Side-chain swaps in a minibinder against an HTH LytTR-type domain-containing protein

The starting design is a helical minibinder of 70 residues. It sits with its third and fourth helices, and the loop between them, against an HTH LytTR-type domain-containing protein from Eubacteriales. All structures and outcomes here are computed predictions, and none has been tested by experiment.

Target sequence: MKIFVKDKMNLSETEVEIRCKERDTEVEAVLEAVKSVSYTLLGEKENGDKEPVRISRVLYFEAVDRNVFAYTTDNFYRVKRTLYDLEDYLTEKHFVRISKSTIVNLKAVKSVAPEDGRRLKLLLRNGEWIVVSRNYVSDFKTGIGMKEAK

Starting binder: GLIEEMEKTIKEFAKVADLTEEQYQKLLRLLNNGEYEKALFNMIMFDEGETDEKFELLDEFDKLIKEIRQ

The site on the target combines strand residues, among them V112, A113, P114, L120 and K121, with the loop residue R118 and a helical stretch that includes V137, K141, I144 and E148. From helix 3 of the binder, L40 rests on P114, F41 on V112, I144 and E148, I44 on V112, A113 and L120, and M45 on K141 and I144. Binder residues I44 and D47 each form a backbone hydrogen bond with the target's K141.

In the binder's loop, E50 has a backbone hydrogen bond to R118, lies against V137 and forms a salt bridge with K141. From helix 4, D52 pairs with R118, F55 covers R118 and L120, and L58 and D62 touch P114. The binder's K66 sits near the target's K121, which carries the same charge.

Each step makes a swap in the binder and is compared with the reference, the best design up to that point. The first reference is the starting design.

Step 1. K54T reduces predicted binding. Position 54 is in helix 4, and neither lysine nor threonine keeps a steady contact with the target, yet the whole pose shifts. Binder F41 comes off I144 and E148, and I44 comes off V112. Meanwhile M45 reaches the target's M146, and E50 gains a hydrogen bond to S138 and a salt bridge with K147. The effect seems indirect: threonine branches close to the backbone and suits a helix less well than lysine, which may disturb how the binder presents its face. The reference keeps K54.

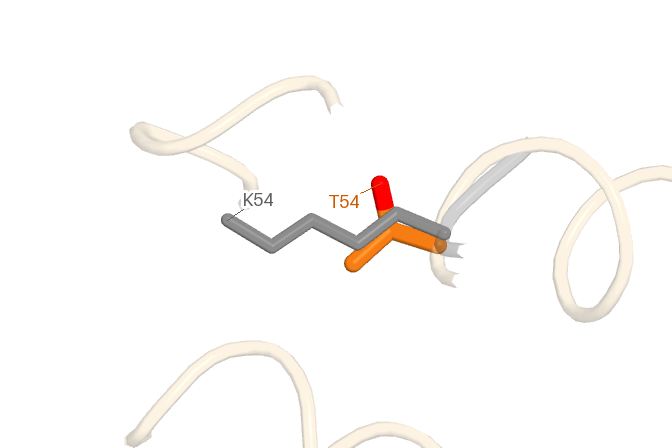
K54T with the old binder laid onto the new pose, the old side chain in gray and the new one in orange; target residues, blue in these close-ups, are too distant to be drawn here. Dashes in these pictures mark polar contacts in a single prediction; the description keeps to bonds found in a majority of the models.

Step 2. With D59S, computed binding goes up. Both the aspartate and the serine at this helix 4 position only graze the target's P114, so the contacts do not explain the gain. One possibility is electrostatic. P114 is followed in the target by the acidic E115 and D116, and a neutral side chain would avoid repulsion from them. D59S is carried into the reference.

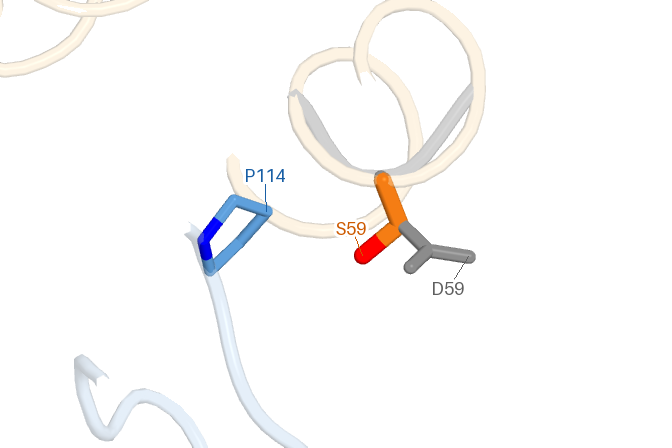
D59S beside the target's P114.

Step 3. D62Y is favored by the calculation. The aspartate, further along helix 4, touches only P114, whereas the tyrosine lies across the target's A113, P114 and K121. An aromatic ring offers a broad surface for a proline ring and for the hydrocarbon part of a lysine, which probably accounts for the gain. The binder's K66 also ceases to sit close to K121, easing a likely repulsion. The reference now carries D59S/D62Y.

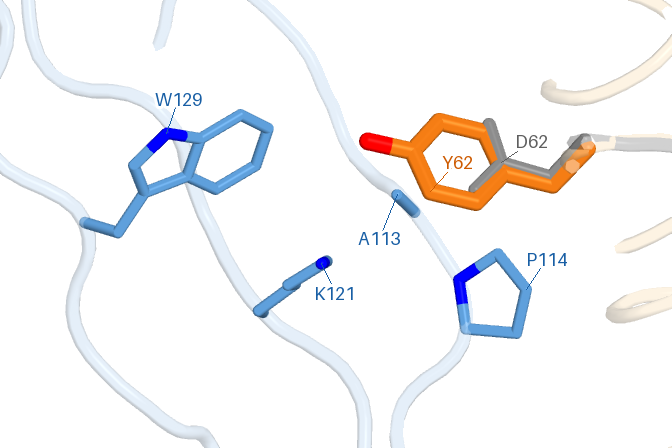
D62Y with target residues A113, P114, K121 and W129.

Step 4. The predicted effect of E50K is negative. Lysine at this loop position preserves the backbone hydrogen bond to the target's R118, but it loses the glutamate's packing on V137 and its salt bridge with K141. Nearby, binder F55 slips off L120. The swap puts a positive charge between the target's R118 and K141, both positive themselves, so repulsion and poorer packing may each contribute. E50 stays.

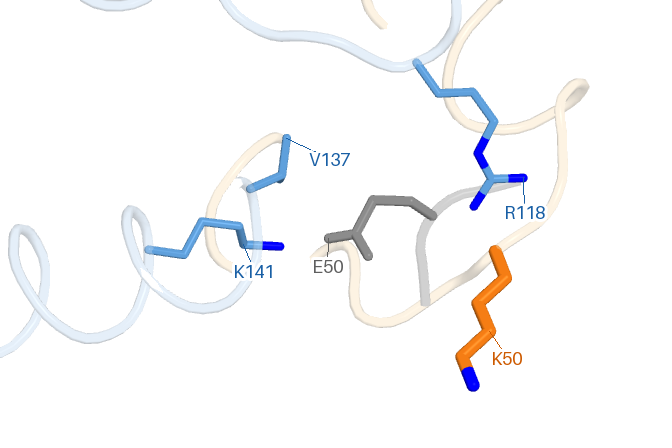
E50K with target residues R118, V137 and K141.

Step 5. After I44T, the modelled interaction gets much weaker. Isoleucine reaches from helix 3 to the target's V112, A113 and L120. Threonine holds on to L120 and to the backbone hydrogen bond with K141, but no longer meets V112 or A113. The two side chains branch alike, but threonine is shorter and carries a hydroxyl, so it likely leaves this nonpolar patch underfilled while bringing a polar group into it. The reference is unchanged.

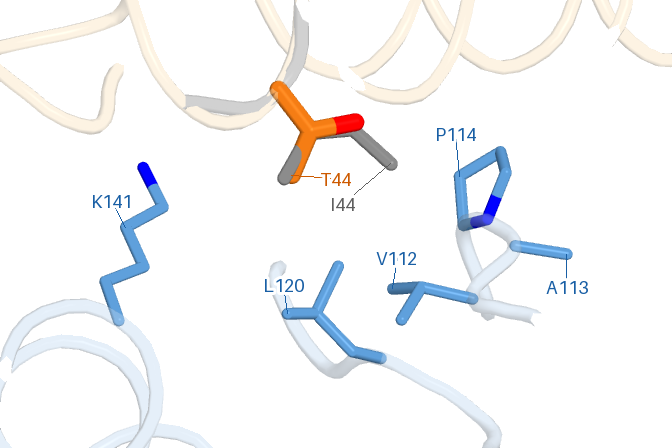
I44T among target residues V112, A113, P114, L120 and K141.

Step 6. Predicted binding is improved by D47F. In the binder's loop, phenylalanine makes the same backbone hydrogen bond to the target's K141 that aspartate does, and it adds no steady packing. The salt bridge between binder E50 and K141 actually disappears, which suggests that this ion pair is dispensable. The contacts offer no reason for the gain, though a change in the loop's preferred shape is conceivable. The swap is kept, making the reference D47F/D59S/D62Y.

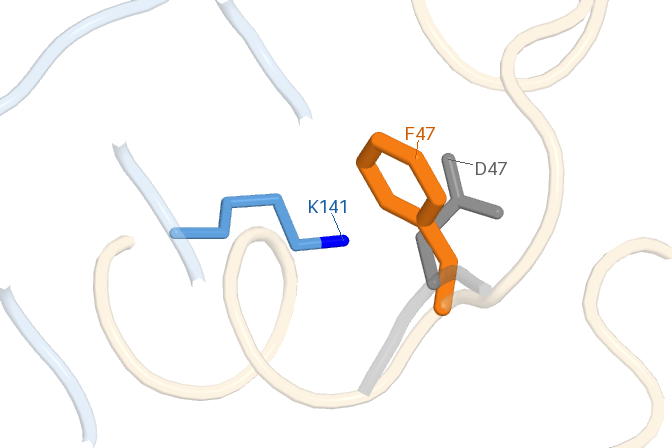
D47F next to the target's K141.

Step 7. T9V leaves predicted binding essentially unchanged. Position 9 is in helix 1, and neither residue has a lasting contact with the target. Valine is nearly the same shape as threonine, with a methyl in place of the hydroxyl, and away from the interface that difference appears to matter little. The reference keeps T9.

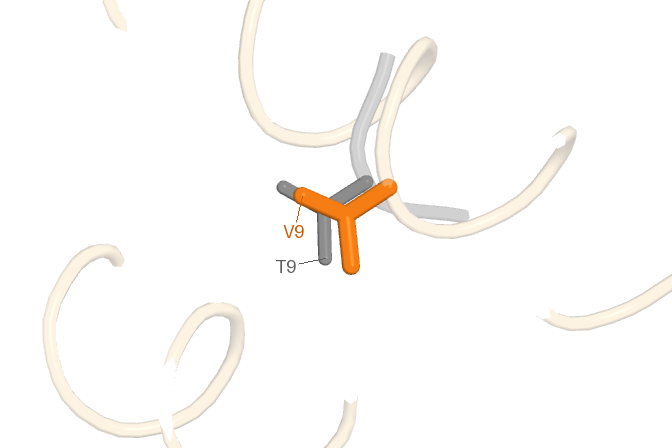
T9V, with no target residue near enough to be drawn.

Step 8. For E37D, the predicted effect is neutral. The residue belongs to helix 3, which supplies much of the interface, but neither glutamate nor aspartate engages the target steadily from here. The swap shortens the side chain and preserves its charge, with no contact at stake. It is not carried forward.

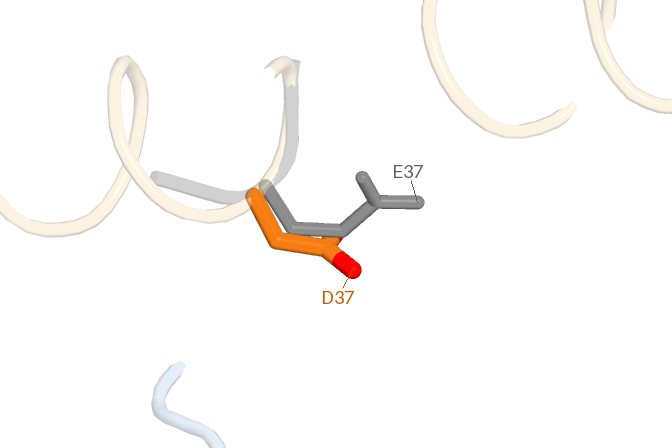
E37D, with no target residue within drawing range.

Step 9. E50R is strongly disfavored by the calculation. Arginine retains the backbone hydrogen bond to the target's R118 and adds a hydrogen bond to the backbone of R134. As with lysine in step 4, however, the packing on V137 goes and binder F55 loses L120. The reference already lacks the salt bridge from E50 to K141, so its loss cannot be the cause this time. A reading that fits both swaps is that a long, positive side chain sits badly in this basic region and unsettles the packing around it. The glutamate remains.

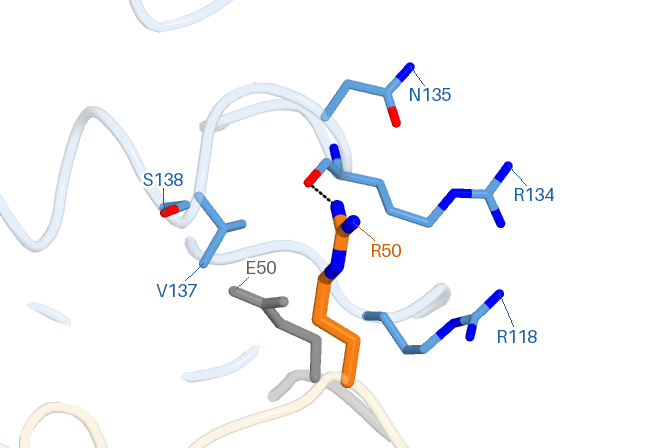
E50R with target residues R118, R134, N135, V137 and S138.

Step 10. Computed binding goes down sharply with Y62S. Serine still touches the target's P114 but cannot reach A113 or K121, and binder K66 is again close to the like charge of K121. This largely restores the arrangement seen with aspartate before step 3. Since serine is also uncharged, the tyrosine's advantage seems to come from its ring rather than from simply removing an acid. Y62 stays in the reference.

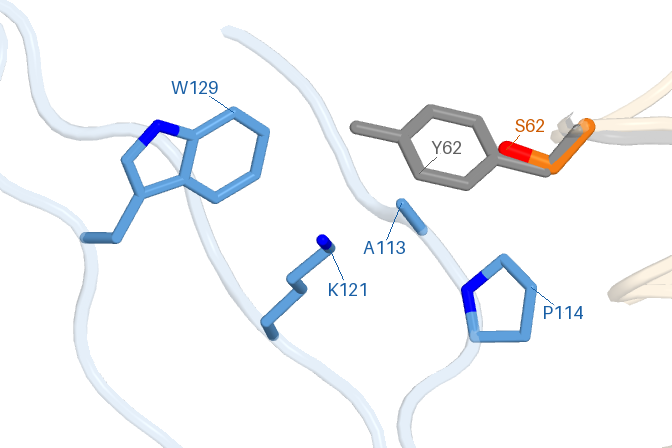
Y62S with target residues A113, P114, K121 and W129.

Step 11. I44S has a large negative predicted effect. Serine gives up all of the isoleucine's packing on the target's V112, A113 and L120, leaving only the backbone hydrogen bond to K141. Binder L40 picks up A113 and E50 regains its salt bridge with K141, but these do not compensate. Together with step 5, this points to a need for nonpolar bulk at position 44. The swap is dropped.

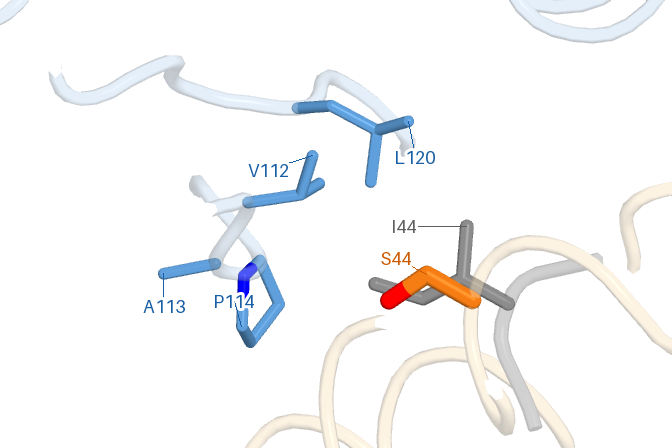
I44S facing target residues V112, A113, P114 and L120.

Step 12. With M45W, predicted binding is greatly reduced. Methionine extends from helix 3 to lie against K141 and I144 on the target's helix. Tryptophan keeps K141 but trades I144 for G145, which has no side chain to pack against. A slim, flexible methionine can follow the shape of this surface, while the rigid indole is probably too bulky to settle in the same place. The reference retains M45.

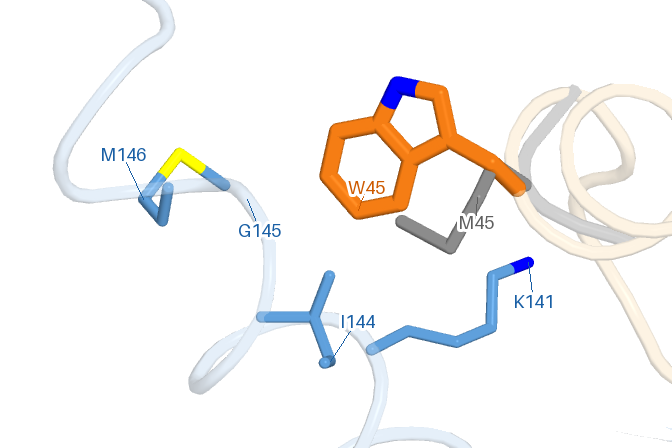
M45W with target residues K141, I144, G145 and M146.

Step 13. I44T, now made on the D47F/D59S/D62Y reference, again weakens the modelled interaction, plainly though less severely than in step 5. Threonine once more keeps the target's L120 and the backbone hydrogen bond to K141, and loses V112 and A113. This time binder L40 gains contact with A113, while F55 loses a contact that it has with R119 in the reference. The size of the penalty differs between the two backgrounds, but the same gap in packing appears in both. Isoleucine is kept.

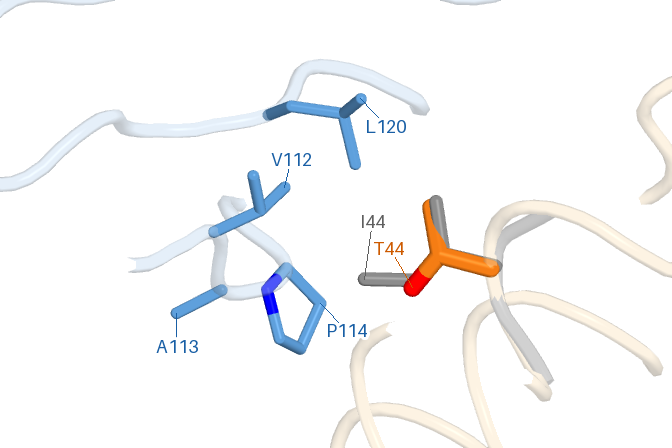
I44T with target residues V112, A113, P114 and L120.

Step 14. F55E sends computed binding far down. The phenylalanine in helix 4 spreads over the target's R118, R119 and L120. Glutamate touches only R118, with which it forms a salt bridge, and binder E50 moves its packing from V137 to R118. An acid looks like a natural partner for an arginine, but binder D52 already pairs with this one. The added ion pair seems a poor exchange for a ring that covers the leucine and the arginine stems. F55 stays.

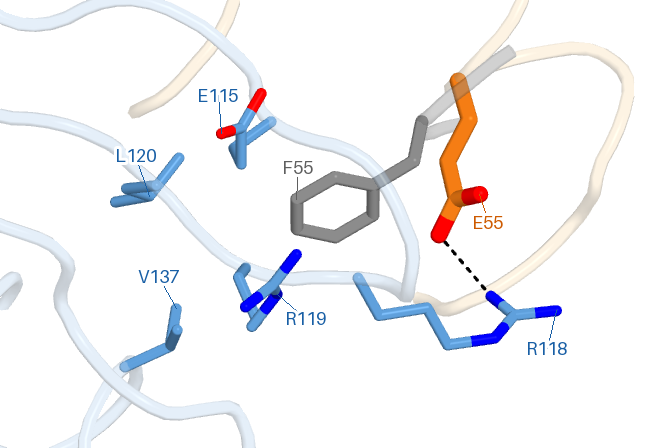
F55E with target residues E115, R118, R119, L120 and V137.

Step 15. Predicted binding is about the same with S59K. Where serine only brushes the target's P114, lysine lies against it and forms a salt bridge with D116. These additions bring no clear benefit, perhaps because an ion pair at the edge of an interface competes with water and restricts a flexible side chain. The reference keeps S59.

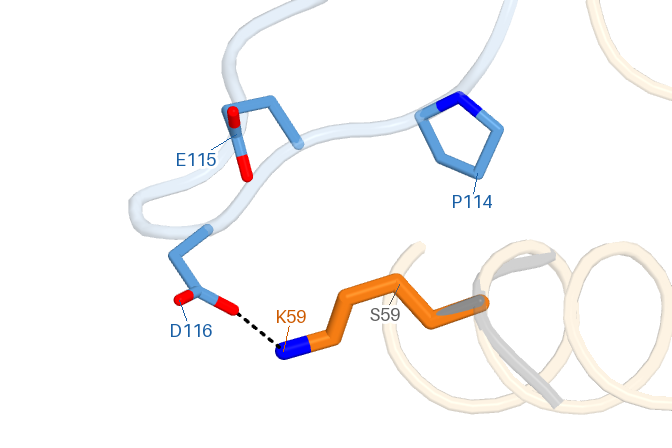
S59K with target residues P114, E115 and D116.

Step 16. L58F makes the modelled interaction far weaker. Leucine, in helix 4, rests on the target's P114, and phenylalanine extends to A113 and L120 as well. Its neighbors in the binder pay for this: L40 loses P114, and I44 loses V112 and A113. Binder S59 settles onto P114 and the salt bridge from E50 to K141 returns, without rescuing the result. The larger ring appears to crowd helix 3 off the patch, so a residue can gain contacts while the interface as a whole suffers. L58 is retained.

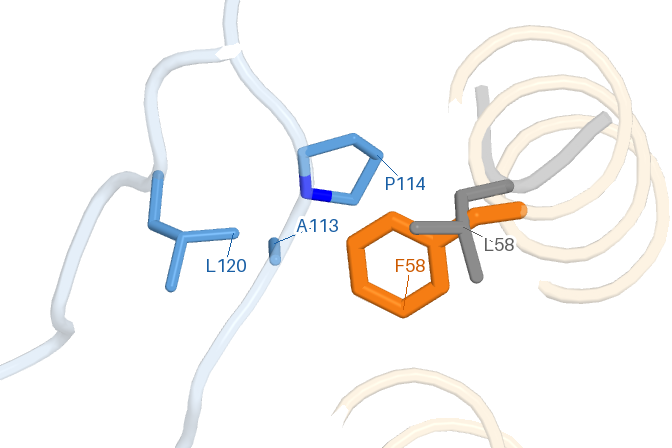
L58F against target residues A113, P114 and L120.

Step 17. S59A is neither favored nor disfavored by the calculation. Alanine skims the target's P114 just as serine does, so the hydroxyl seems to contribute little. Serine, lysine and alanine all perform similarly here, which supports the idea that step 2 helps by removing the aspartate. The reference stays as it is.

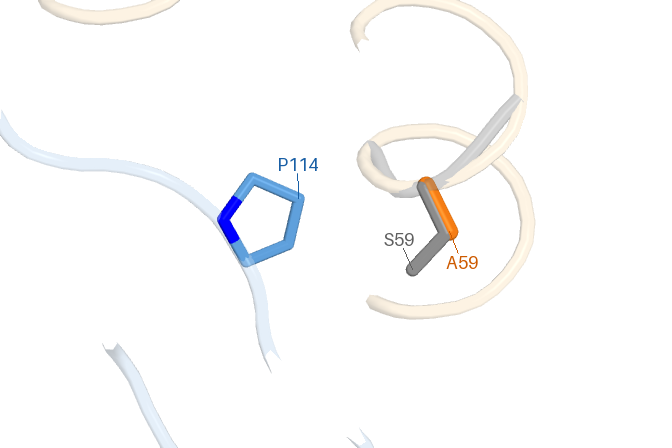
S59A beside the target's P114.

The best design overall is D47F/D59S/D62Y. Its predicted binding is far better than that of the starting design, and its interface is modelled with confidence.

Final binder: GLIEEMEKTIKEFAKVADLTEEQYQKLLRLLNNGEYEKALFNMIMFFEGETDEKFELLSEFYKLIKEIRQ

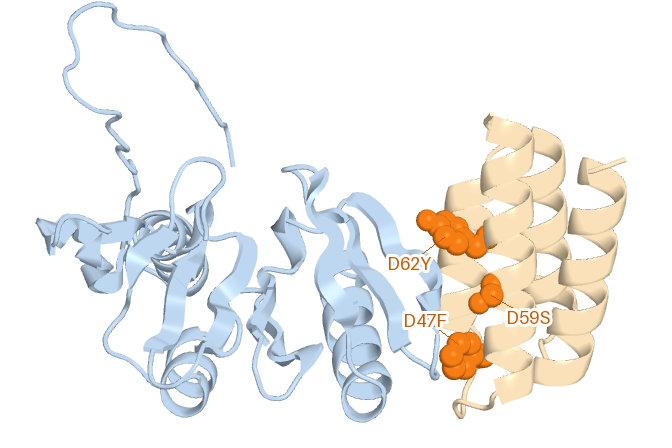
The whole final complex, with the target in pale blue, the binder in pale orange and the side chains that differ from the start as orange spheres.

For this target, the predictions favor closely fitted nonpolar packing on the strand residues V112, A113, P114 and L120 and the helix residue I144. In the binder, that means isoleucine at 44, flexible methionine at 45, leucine at 58, phenylalanine at 55 over R118, R119 and L120, and tyrosine at 62 over A113, P114 and K121. Binder L40 and F41 add packing and D52 pairs with R118, although these positions are not varied. In the loop, which makes backbone hydrogen bonds to the target's K141 and R118, the calculation prefers glutamate at 50 and, for unclear reasons, phenylalanine over aspartate at 47. Position 59 accepts serine, alanine or lysine.

The predictions argue against small polar residues at binder positions 44 and 62, large rings at 45 and 58, a positive charge at 50, and an acid at 55 or 59. Threonine at 54 is also disfavored, despite making no steady contact with the target. Across these steps, a new salt bridge or hydrogen bond does not make up for lost packing in the computed binding.